Client: My target is the putative Se/S carrier protein-like domain-containing protein from Lachnospiraceae, possibly just one domain: MADNGHDFITTFFSHYGAMRYKKKCDEYQIKAKLMPVPRNLSSSCGTCVGSDRLADNVLSDPSVTDEIEQIFALDEVEKNGKTQKEYQLIFPK

The starting antibody Fv is: VH: QVQLQQPGTELVNPGASLKMSCKTSGYTFTDNGIHWVKQTPGQGLEWIGAIYPRLDVGSYSQKFKGKATLTTDTSSSTAYMQLSSLTSEDSAVYYCARYSSYSLDYWGQGTSVTVSS VL: QIVLTQSPSSLAVSVGEKVTLSCKSSQSLFLSYYGKNILAWYQQKSGRSPKLLLHWASTRASGVPDRFTGSGSGTDFTLTISSVKAEDLAVYYCQQSLDSPTTFGGGTKLEIK

Co-folded model of the target and the binder:
Amino acid sequence: MADNGHDFITTFFSHYGAMRYKKKCDEYQIKAKLMPVPRNLSSSCGTCVGSDRLADNVLSDPSVTDEIEQIFALDEVEKNGKTQKEYQLIFPK
Amino acid sequence: QVQLQQPGTELVNPGASLKMSCKTSGYTFTDNGIHWVKQTPGQGLEWIGAIYPRLDVGSYSQKFKGKATLTTDTSSSTAYMQLSSLTSEDSAVYYCARYSSYSLDYWGQGTSVTVSS
Amino acid sequence: QIVLTQSPSSLAVSVGEKVTLSCKSSQSLFLSYYGKNILAWYQQKSGRSPKLLLHWASTRASGVPDRFTGSGSGTDFTLTISSVKAEDLAVYYCQQSLDSPTTFGGGTKLEIK
């Protein structure tokens, strides 16, 4: 997977929210990376977290979730009979 | 007391969709993820995915992407799983379970799904 | 994904005997933040849903008798039943929830002679 290499992109209302989310992922040994928001996505803050999974401990913690603006999941879609991968908005709905 | 209640049995036709419920009680619904697990005779336990009610977002095992859709209704403290395009391979017992402390501490009684003929 | 391998697949013992069930993980289950191994054990009796016995490899869930103990770390884990009772007839599963997808072992069927 060469397209940023992340199954999930999480965006935040502030850079502080991104750093807090990343810190929590590290504490739970969830592979995650602070990175610029991909060009085809828009957000309030230019920094996001890419990760390969969502984590129950992080997503049930309001001190973290209150700063989350958006979550995108990398998913397969069909266009013109071909399967390709695109980030789909999964939060907010 | 924490309880997860599921319908006991479902008989469905091939090609149909089925939405099954997992009604929770005895705790604050948004405090915990709800996991879904498939069990077939002789196959053991297979993780389908989880739904995180605080954000109403789900994650899925690769095998069940496109087959299962997880949702919640916070006002009724109920989690749902929809299975689409049913085949005989989908005949199984399906459990919902609450995630807490890195484990599944309370389980529903399971919904036994039979896809006819 | 993390593969859990349980052994034996089945065994039969008499009431009062000691039983040792193995669960081996393809990767370490140690979570350094908590200093714990993220492994759970479940008991499933015929016709019933699984019941949590142990989490964090060795911590008993509420109401679980003292005869059930968990041990091991890293990749090798053991569930021990110190003196088997007839009511312990079940299939026993291990599960890791350190990494997604969470995965289960294939189970060990315990029969009572």

How does it sit?

Consultant: Every structure and binding change here is computed, not measured. Numbering runs sequentially along each chain; binder residues carry HC (heavy) or LC (light), and unlabelled residues are the target's.

HC His35, HC Tyr52, HC Tyr99 and HC Tyr102 gather around helical Asp56 and Asn57. CDR-H2 also reaches Thr65, Ile90, Phe91 and Lys93. CDR-L1 lies along Glu27 to Gln29, while CDR-L3 meets Arg53 in a loop. This design is our first baseline.

Client: HC Ser101 in CDR-H3 has no steady contact. Any binding penalty from HC Ser101Asp?

Consultant: Yes, a predicted penalty. The aspartate only grazes Asn57, HC Tyr102 stops packing there, and LC Asp99 loses its salt bridge to Arg53. Negative charge may be unwelcome near Asp56.

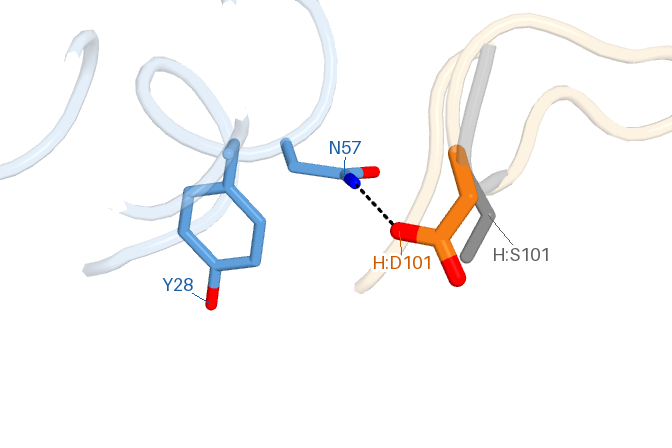
HC Ser101Asp near Tyr28 and Asn57, with the old side chain gray, the new one orange and target residues blue. Only one of the repeated predictions is pictured each time, with dashes for its possible hydrogen bonds; the text counts only contacts that most of the models share.

Client: HC Tyr52 hydrogen-bonds to Asp56 and packs against it and Leu59; LC Ser100 touches Arg53. Does HC Tyr52Leu + LC Ser100Lys strengthen binding?

Consultant: No, predicted binding gets much weaker, with no reliable pose. Leucine lacks the ring and hydroxyl, and lysine could repel Arg53; either might be responsible.

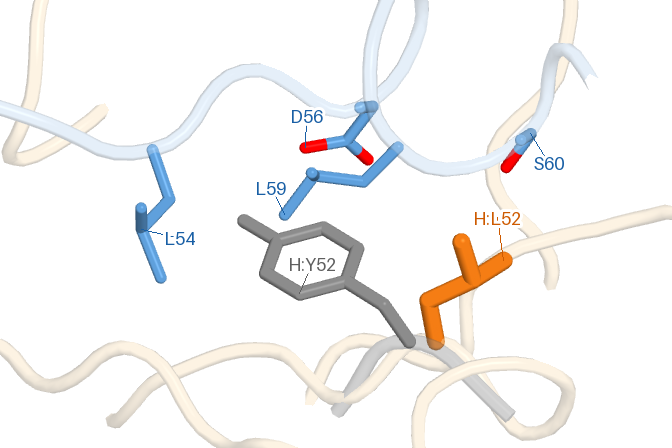
HC Tyr52Leu overlaid on the earlier pose, near Asp56 and Leu59.

Client: HC Arg54 rests on Pro62 and Thr65, and HC Tyr99 on Asp56. Does HC Arg54His + HC Tyr99Asn tend to improve or spoil binding?

Consultant: It is predicted to spoil it badly, leaving the placement uncertain. Both side chains shorten, perhaps too much to reach their partners.

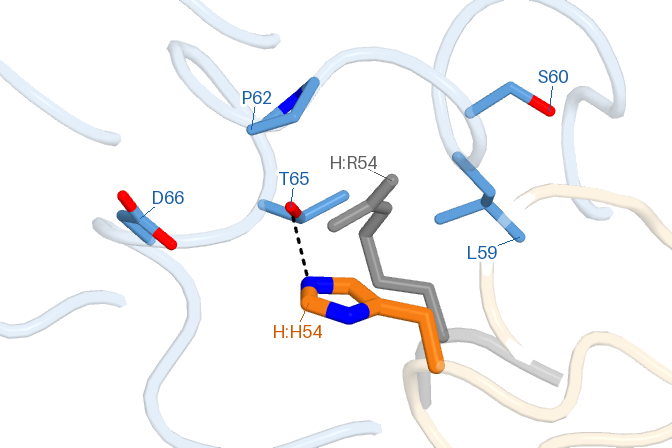
HC Arg54His near Pro62 and Thr65.

Client: HC Asp56 and LC Asp99 form salt bridges with Lys93 and Arg53 respectively, while LC Leu31 lies against Tyr28 and Gln29. Which way does HC Asp56Asn + LC Leu31Asp + LC Asp99Glu shift affinity?

Consultant: Sharply downward in the prediction, and no dependable pose emerges. Neutralizing a salt-bridge partner or putting an acid near Glu27 could each hurt.

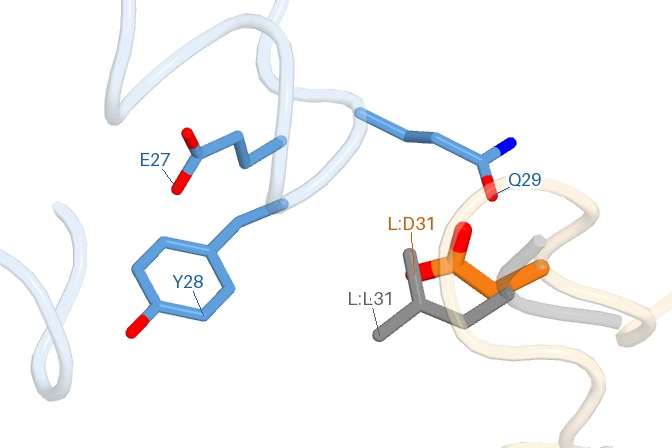
LC Leu31Asp overlaid on the earlier pose, near Glu27, Tyr28 and Gln29.

Client: HC Tyr99 packs against Asp56, and HC Tyr102 hydrogen-bonds to Asn57. How does HC Tyr99Phe + HC Tyr102Thr stack up against the baseline?

Consultant: Ahead on predicted binding, so it becomes the baseline. HC Phe99 covers Asp56 and Asn57, while HC Thr102 just brushes Asn57. The HC Ser101 backbone now hydrogen-bonds to Asn57, and LC Tyr34 to Glu27. Less bulk may let the loops settle closer.

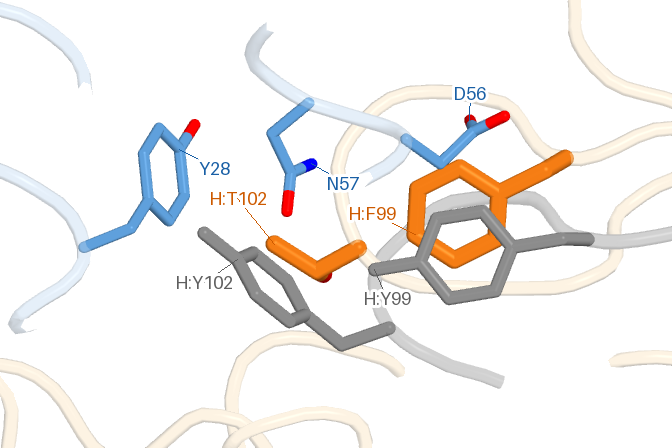
HC Tyr99Phe + HC Tyr102Thr near Tyr28, Asp56 and Asn57.

Client: HC Arg54 now skims Pro62, Thr65 and Asp66; HC Leu55 packs against Leu59 and Phe91. Is it correct that HC Arg54Ile + HC Leu55Phe outperforms the baseline?

Consultant: Incorrect; it is predicted to underperform badly, with no trustworthy pose. Phenylalanine may overfill that hydrophobic patch, and isoleucine removes a positive charge near Asp66.

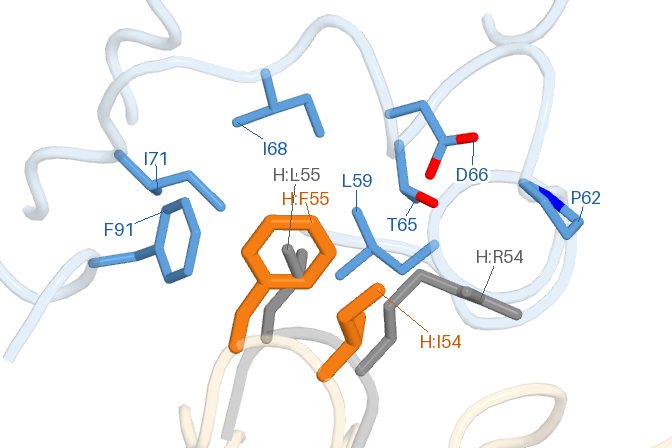
HC Arg54Ile + HC Leu55Phe overlaid on the earlier pose, near Leu59, Asp66 and Phe91.

Client: HC Phe99 covers Asp56 and Asn57; LC Tyr34 packs and hydrogen-bonds with Glu27 and Tyr28. Any penalty from HC Phe99Leu + LC Tyr34Asn?

Consultant: Yes, a computed penalty. HC Leu99 keeps only Asp56, LC Asn34 finds no steady partner, and the HC Ser101 and LC Tyr33 hydrogen bonds disappear. The smaller side chains apparently cannot span these gaps.

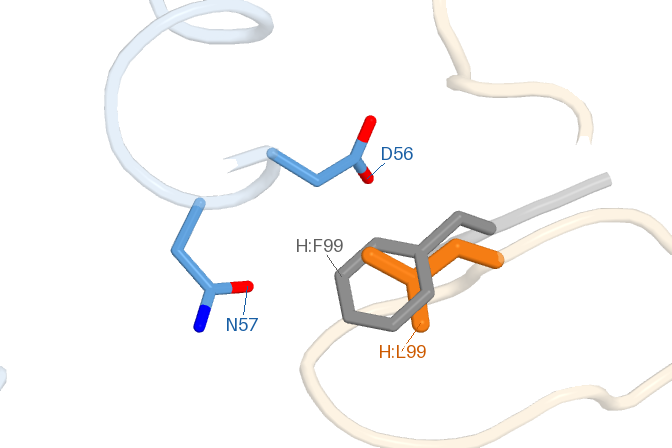
HC Phe99Leu near Asp56 and Asn57.

Client: HC Gly33 grazes Asp56 and Ser60, HC Phe99 covers Asp56 and Asn57, and LC Tyr33 hydrogen-bonds to Glu27. Does HC Gly33Lys + HC Phe99Tyr + LC Tyr33Val strengthen binding?

Consultant: No, modelled binding is far weaker and the pose is unresolved. Lysine may not fit where glycine approaches the helix, and valine cannot make the tyrosine's hydrogen bond.

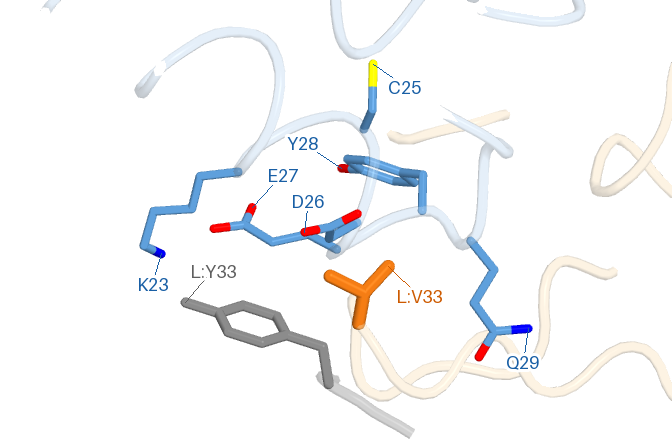
LC Tyr33Val overlaid on the earlier pose, near Asp26, Glu27 and Tyr28.

Client: HC Thr102 only brushes Asn57. Does HC Thr102Tyr alone tend to improve or spoil binding?

Consultant: It spoils predicted binding severely, and no convincing pose remains. So threonine matters despite its light contact. Tyrosine is accommodated in the starting design, which suggests its fit depends on neighbours such as HC position 99.

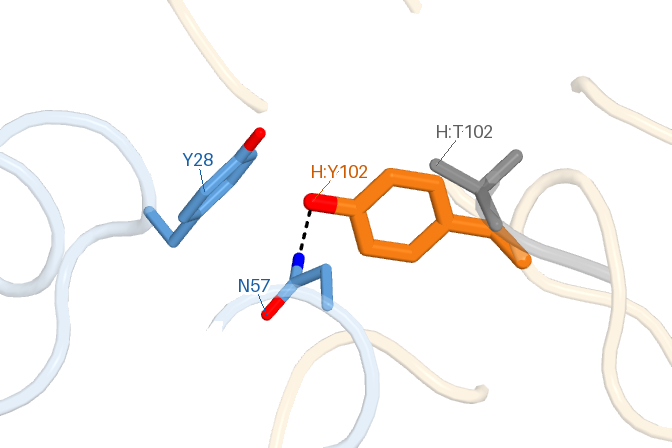
HC Thr102Tyr near Tyr28 and Asn57.

Client: HC Asn32 in CDR-H1 makes glancing contact with Ser60. Which way does HC Asn32His shift affinity?

Consultant: Upward; predicted affinity rises, and this becomes the baseline. Histidine still only grazes Ser60, but HC Arg54 gains a hydrogen bond to that residue's backbone, while HC Phe99 leaves Asp56. The benefit may be indirect; the histidine's own contacts don't explain it.

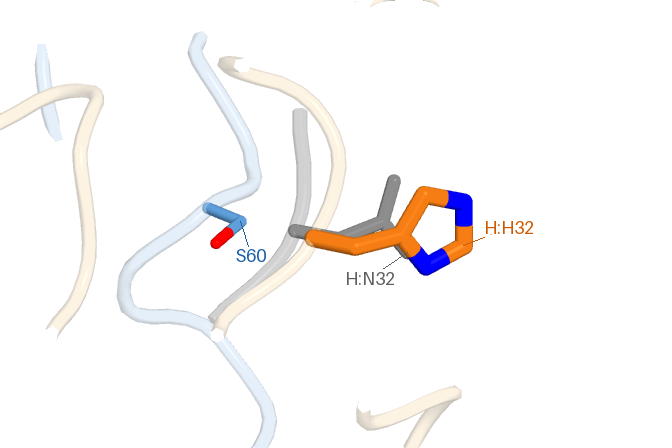
HC Asn32His beside Ser60.

Client: At Asn57, HC Phe99 packs, HC Ser101 makes a backbone hydrogen bond and HC Thr102 brushes past. How does HC Phe99Glu + HC Ser101Asp + HC Thr102Tyr stack up?

Consultant: Far behind in the prediction. HC Glu99 forms a salt bridge with Arg53 and hydrogen-bonds to the Asp56 backbone, but sits near that residue's negative charge. HC Tyr102 meets Arg53, HC Asp101 has no steady partner, and LC Tyr34 loses Glu27. The latter two edits have each hurt alone, so they may mask any benefit from glutamate.

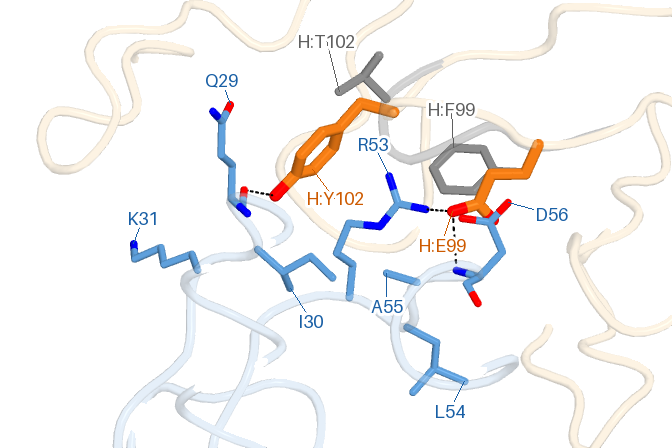
HC Phe99Glu + HC Thr102Tyr near Arg53 and Asp56, with the old binder overlaid on the new pose.

Client: HC Thr102 skims Asn57, and LC Asp99 pairs with Arg53. Is it correct that HC Thr102Tyr + LC Asp99Asn outperforms the baseline?

Consultant: Incorrect; its computed binding is far poorer. The tyrosine packs against Tyr28 and hydrogen-bonds to Asn57, but the salt bridge goes, as do hydrogen bonds from HC Gly33, HC Ser101 and LC Tyr33. The ring may gain contacts at its neighbours' expense.

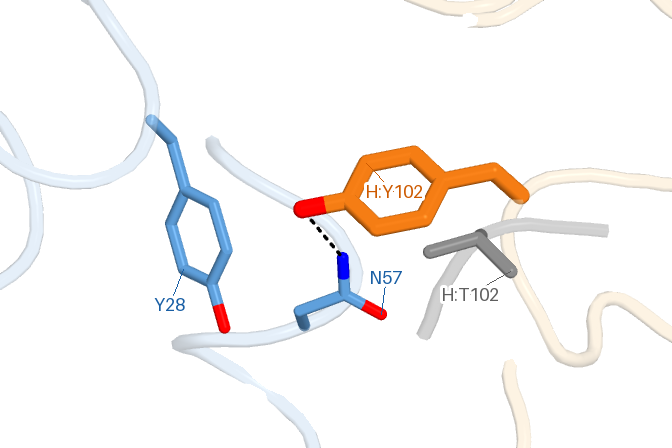
HC Thr102Tyr between Tyr28 and Asn57.

Client: HC Tyr52 packs against Asp56 and Leu59, LC Phe30 grazes Gln29, and LC Tyr33 hydrogen-bonds to Glu27. Any penalty from HC Tyr52Phe + LC Phe30Leu + LC Tyr33Ile?

Consultant: Yes, a large predicted one. HC Phe52 extends to Leu54 and Ala55, and the LC Leu30 backbone bonds to Gln29. However, LC Ile33 merely packs against Glu27, and HC Gly33 and HC Arg54 lose their hydrogen bonds to Ser60. Extra packing seemingly cannot replace those polar links.

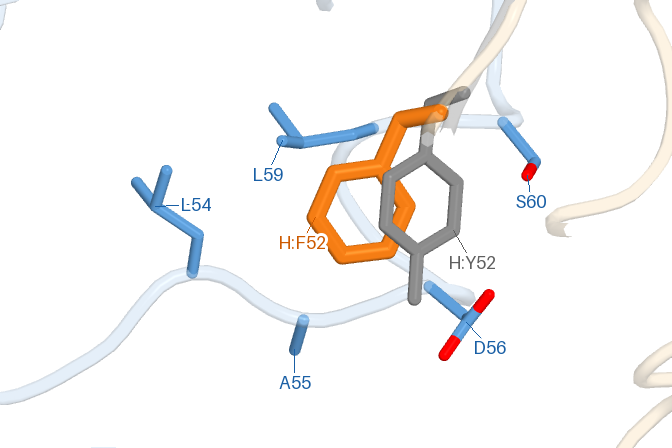
HC Tyr52Phe near Leu54, Ala55, Asp56 and Leu59.

Client: HC Ser101 and HC Thr102 meet Asn57, while LC Leu31 lies against Tyr28 and Gln29. Does HC Ser101Arg + HC Thr102Phe + LC Leu31Asp strengthen binding?

Consultant: No, expected binding is much weaker, without a credible pose. Added bulk could crowd CDR-H3, and the aspartate again replaces hydrophobic packing with charge.

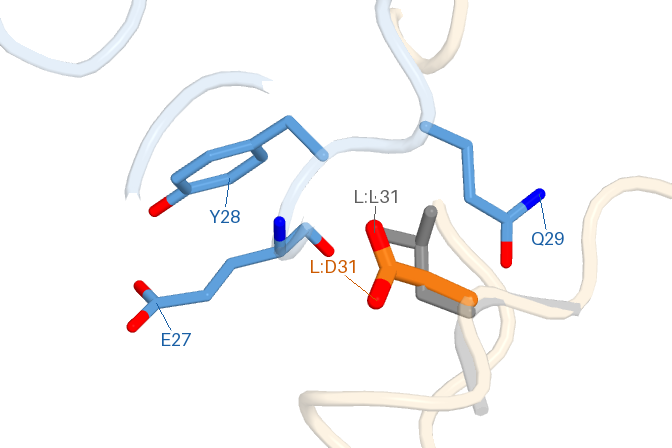
LC Leu31Asp overlaid on the earlier pose, beside Tyr28 and Gln29.

Client: HC Phe99 packs against Asn57; at Arg53, LC Asp99 forms a salt bridge and LC Ser100 packs. Does HC Phe99Glu + LC Asp99Asn + LC Ser100Tyr tend to improve or spoil binding?

Consultant: It improves predicted binding and becomes the baseline. The pose shifts: HC Glu99 takes over the Arg53 salt bridge, despite nearby Asp56, and LC Asn99 rests on Asp52. LC Tyr100 packs against Phe8, Arg53 and Leu54, hydrogen-bonding to Arg53 and the backbones of Asp52 and Leu54. HC His32 now bonds to Asp56. The edits may cooperate, though this round cannot divide the credit.

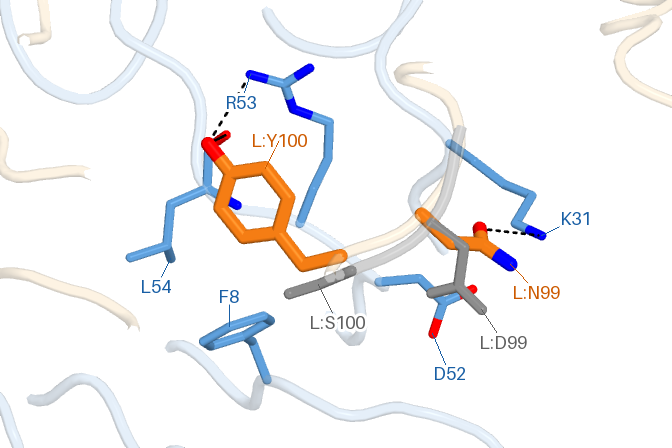
LC Asp99Asn + LC Ser100Tyr near Phe8, Asp52, Arg53 and Leu54, with the old binder overlaid on the new pose.

Client: LC Tyr100 spans Phe8 and Asp52 to Leu54. Which way does LC Tyr100Thr shift affinity?

Consultant: Downward; predicted affinity drops. Threonine keeps Phe8 and the Asp52 backbone but loses Arg53 and Leu54, and HC Thr102 loses its packing against Arg53. This single edit shows that tyrosine contributes, probably through both ring and hydroxyl.

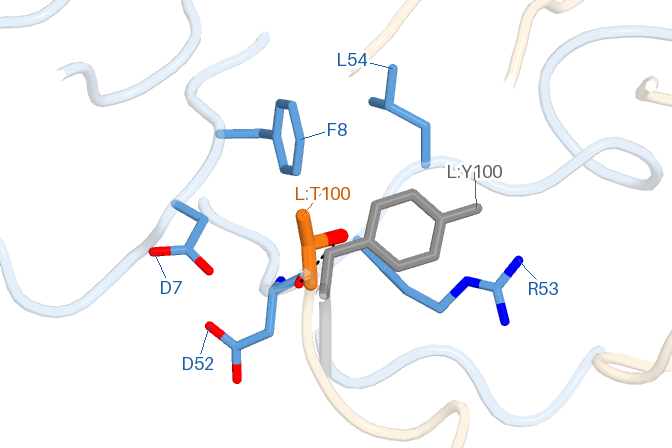
LC Tyr100Thr near Phe8, Asp52, Arg53 and Leu54.

Client: HC Glu99 links Arg53 and the Asp56 backbone; LC Leu31 now packs against Gln29 and Lys31. How does HC Glu99Phe + LC Leu31Asp stack up?

Consultant: Far behind on modelled binding, with no settled pose. Losing the salt bridge could explain it, but every variant carrying LC Leu31Asp also loses its pose, though that edit never appears alone.

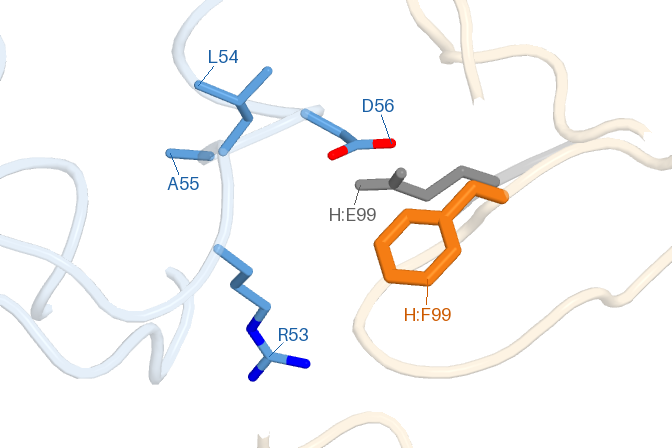
HC Glu99Phe near Arg53 and Asp56.

Client: Which design is best overall?

Consultant: The one carrying HC Asn32His + HC Tyr99Glu + HC Tyr102Thr + LC Asp99Asn + LC Ser100Tyr relative to the start. Its predicted binding is far better, and its modelled interface is confident: VH: QVQLQQPGTELVNPGASLKMSCKTSGYTFTDHGIHWVKQTPGQGLEWIGAIYPRLDVGSYSQKFKGKATLTTDTSSSTAYMQLSSLTSEDSAVYYCARESSTSLDYWGQGTSVTVSS VL: QIVLTQSPSSLAVSVGEKVTLSCKSSQSLFLSYYGKNILAWYQQKSGRSPKLLLHWASTRASGVPDRFTGSGSGTDFTLTISSVKAEDLAVYYCQQSLNYPTTFGGGTKLEIK

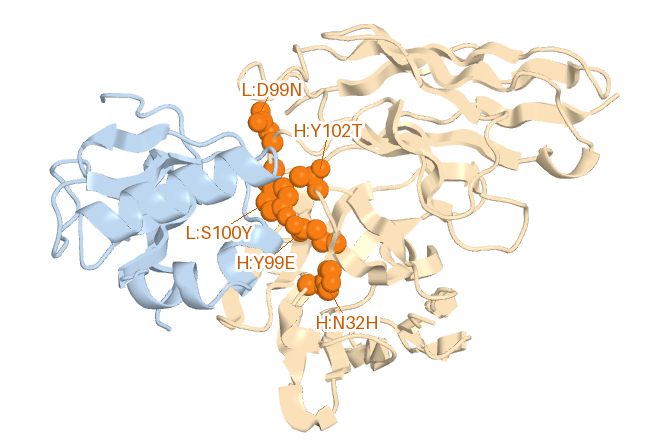
The final complex, with the target pale blue, the binder pale orange and side chains that differ from the start as orange spheres.

Client: What does this target want from a binder?

Consultant: The predictions favor surrounding the stretch from Asp52 to Ser60. That means tyrosine at LC 100 against Phe8, Arg53 and Leu54, an acidic partner for Arg53, finally HC Glu99, histidine at HC 32 and compact threonine at HC 102. Single edits support the tyrosine, histidine and threonine; the glutamate's evidence comes only from combinations.

Around that core, they favor keeping HC Tyr52 over Leu54 to Leu59, HC Arg54 at Ser60, hydrophobic HC Leu55 at Phe91 and acidic HC Asp56 at Lys93. LC Leu31, LC Tyr33 and LC Tyr34 cover the edge from Asp26 to Lys31. These preferences also rest on combined edits.

They disfavor aspartate at HC 101 or LC 31, aromatic bulk at HC 102 once HC Tyr99 is replaced, and trading interface tyrosines for smaller side chains at HC 52 or in the light chain. New contacts deserve weighing against whatever their neighbours lose.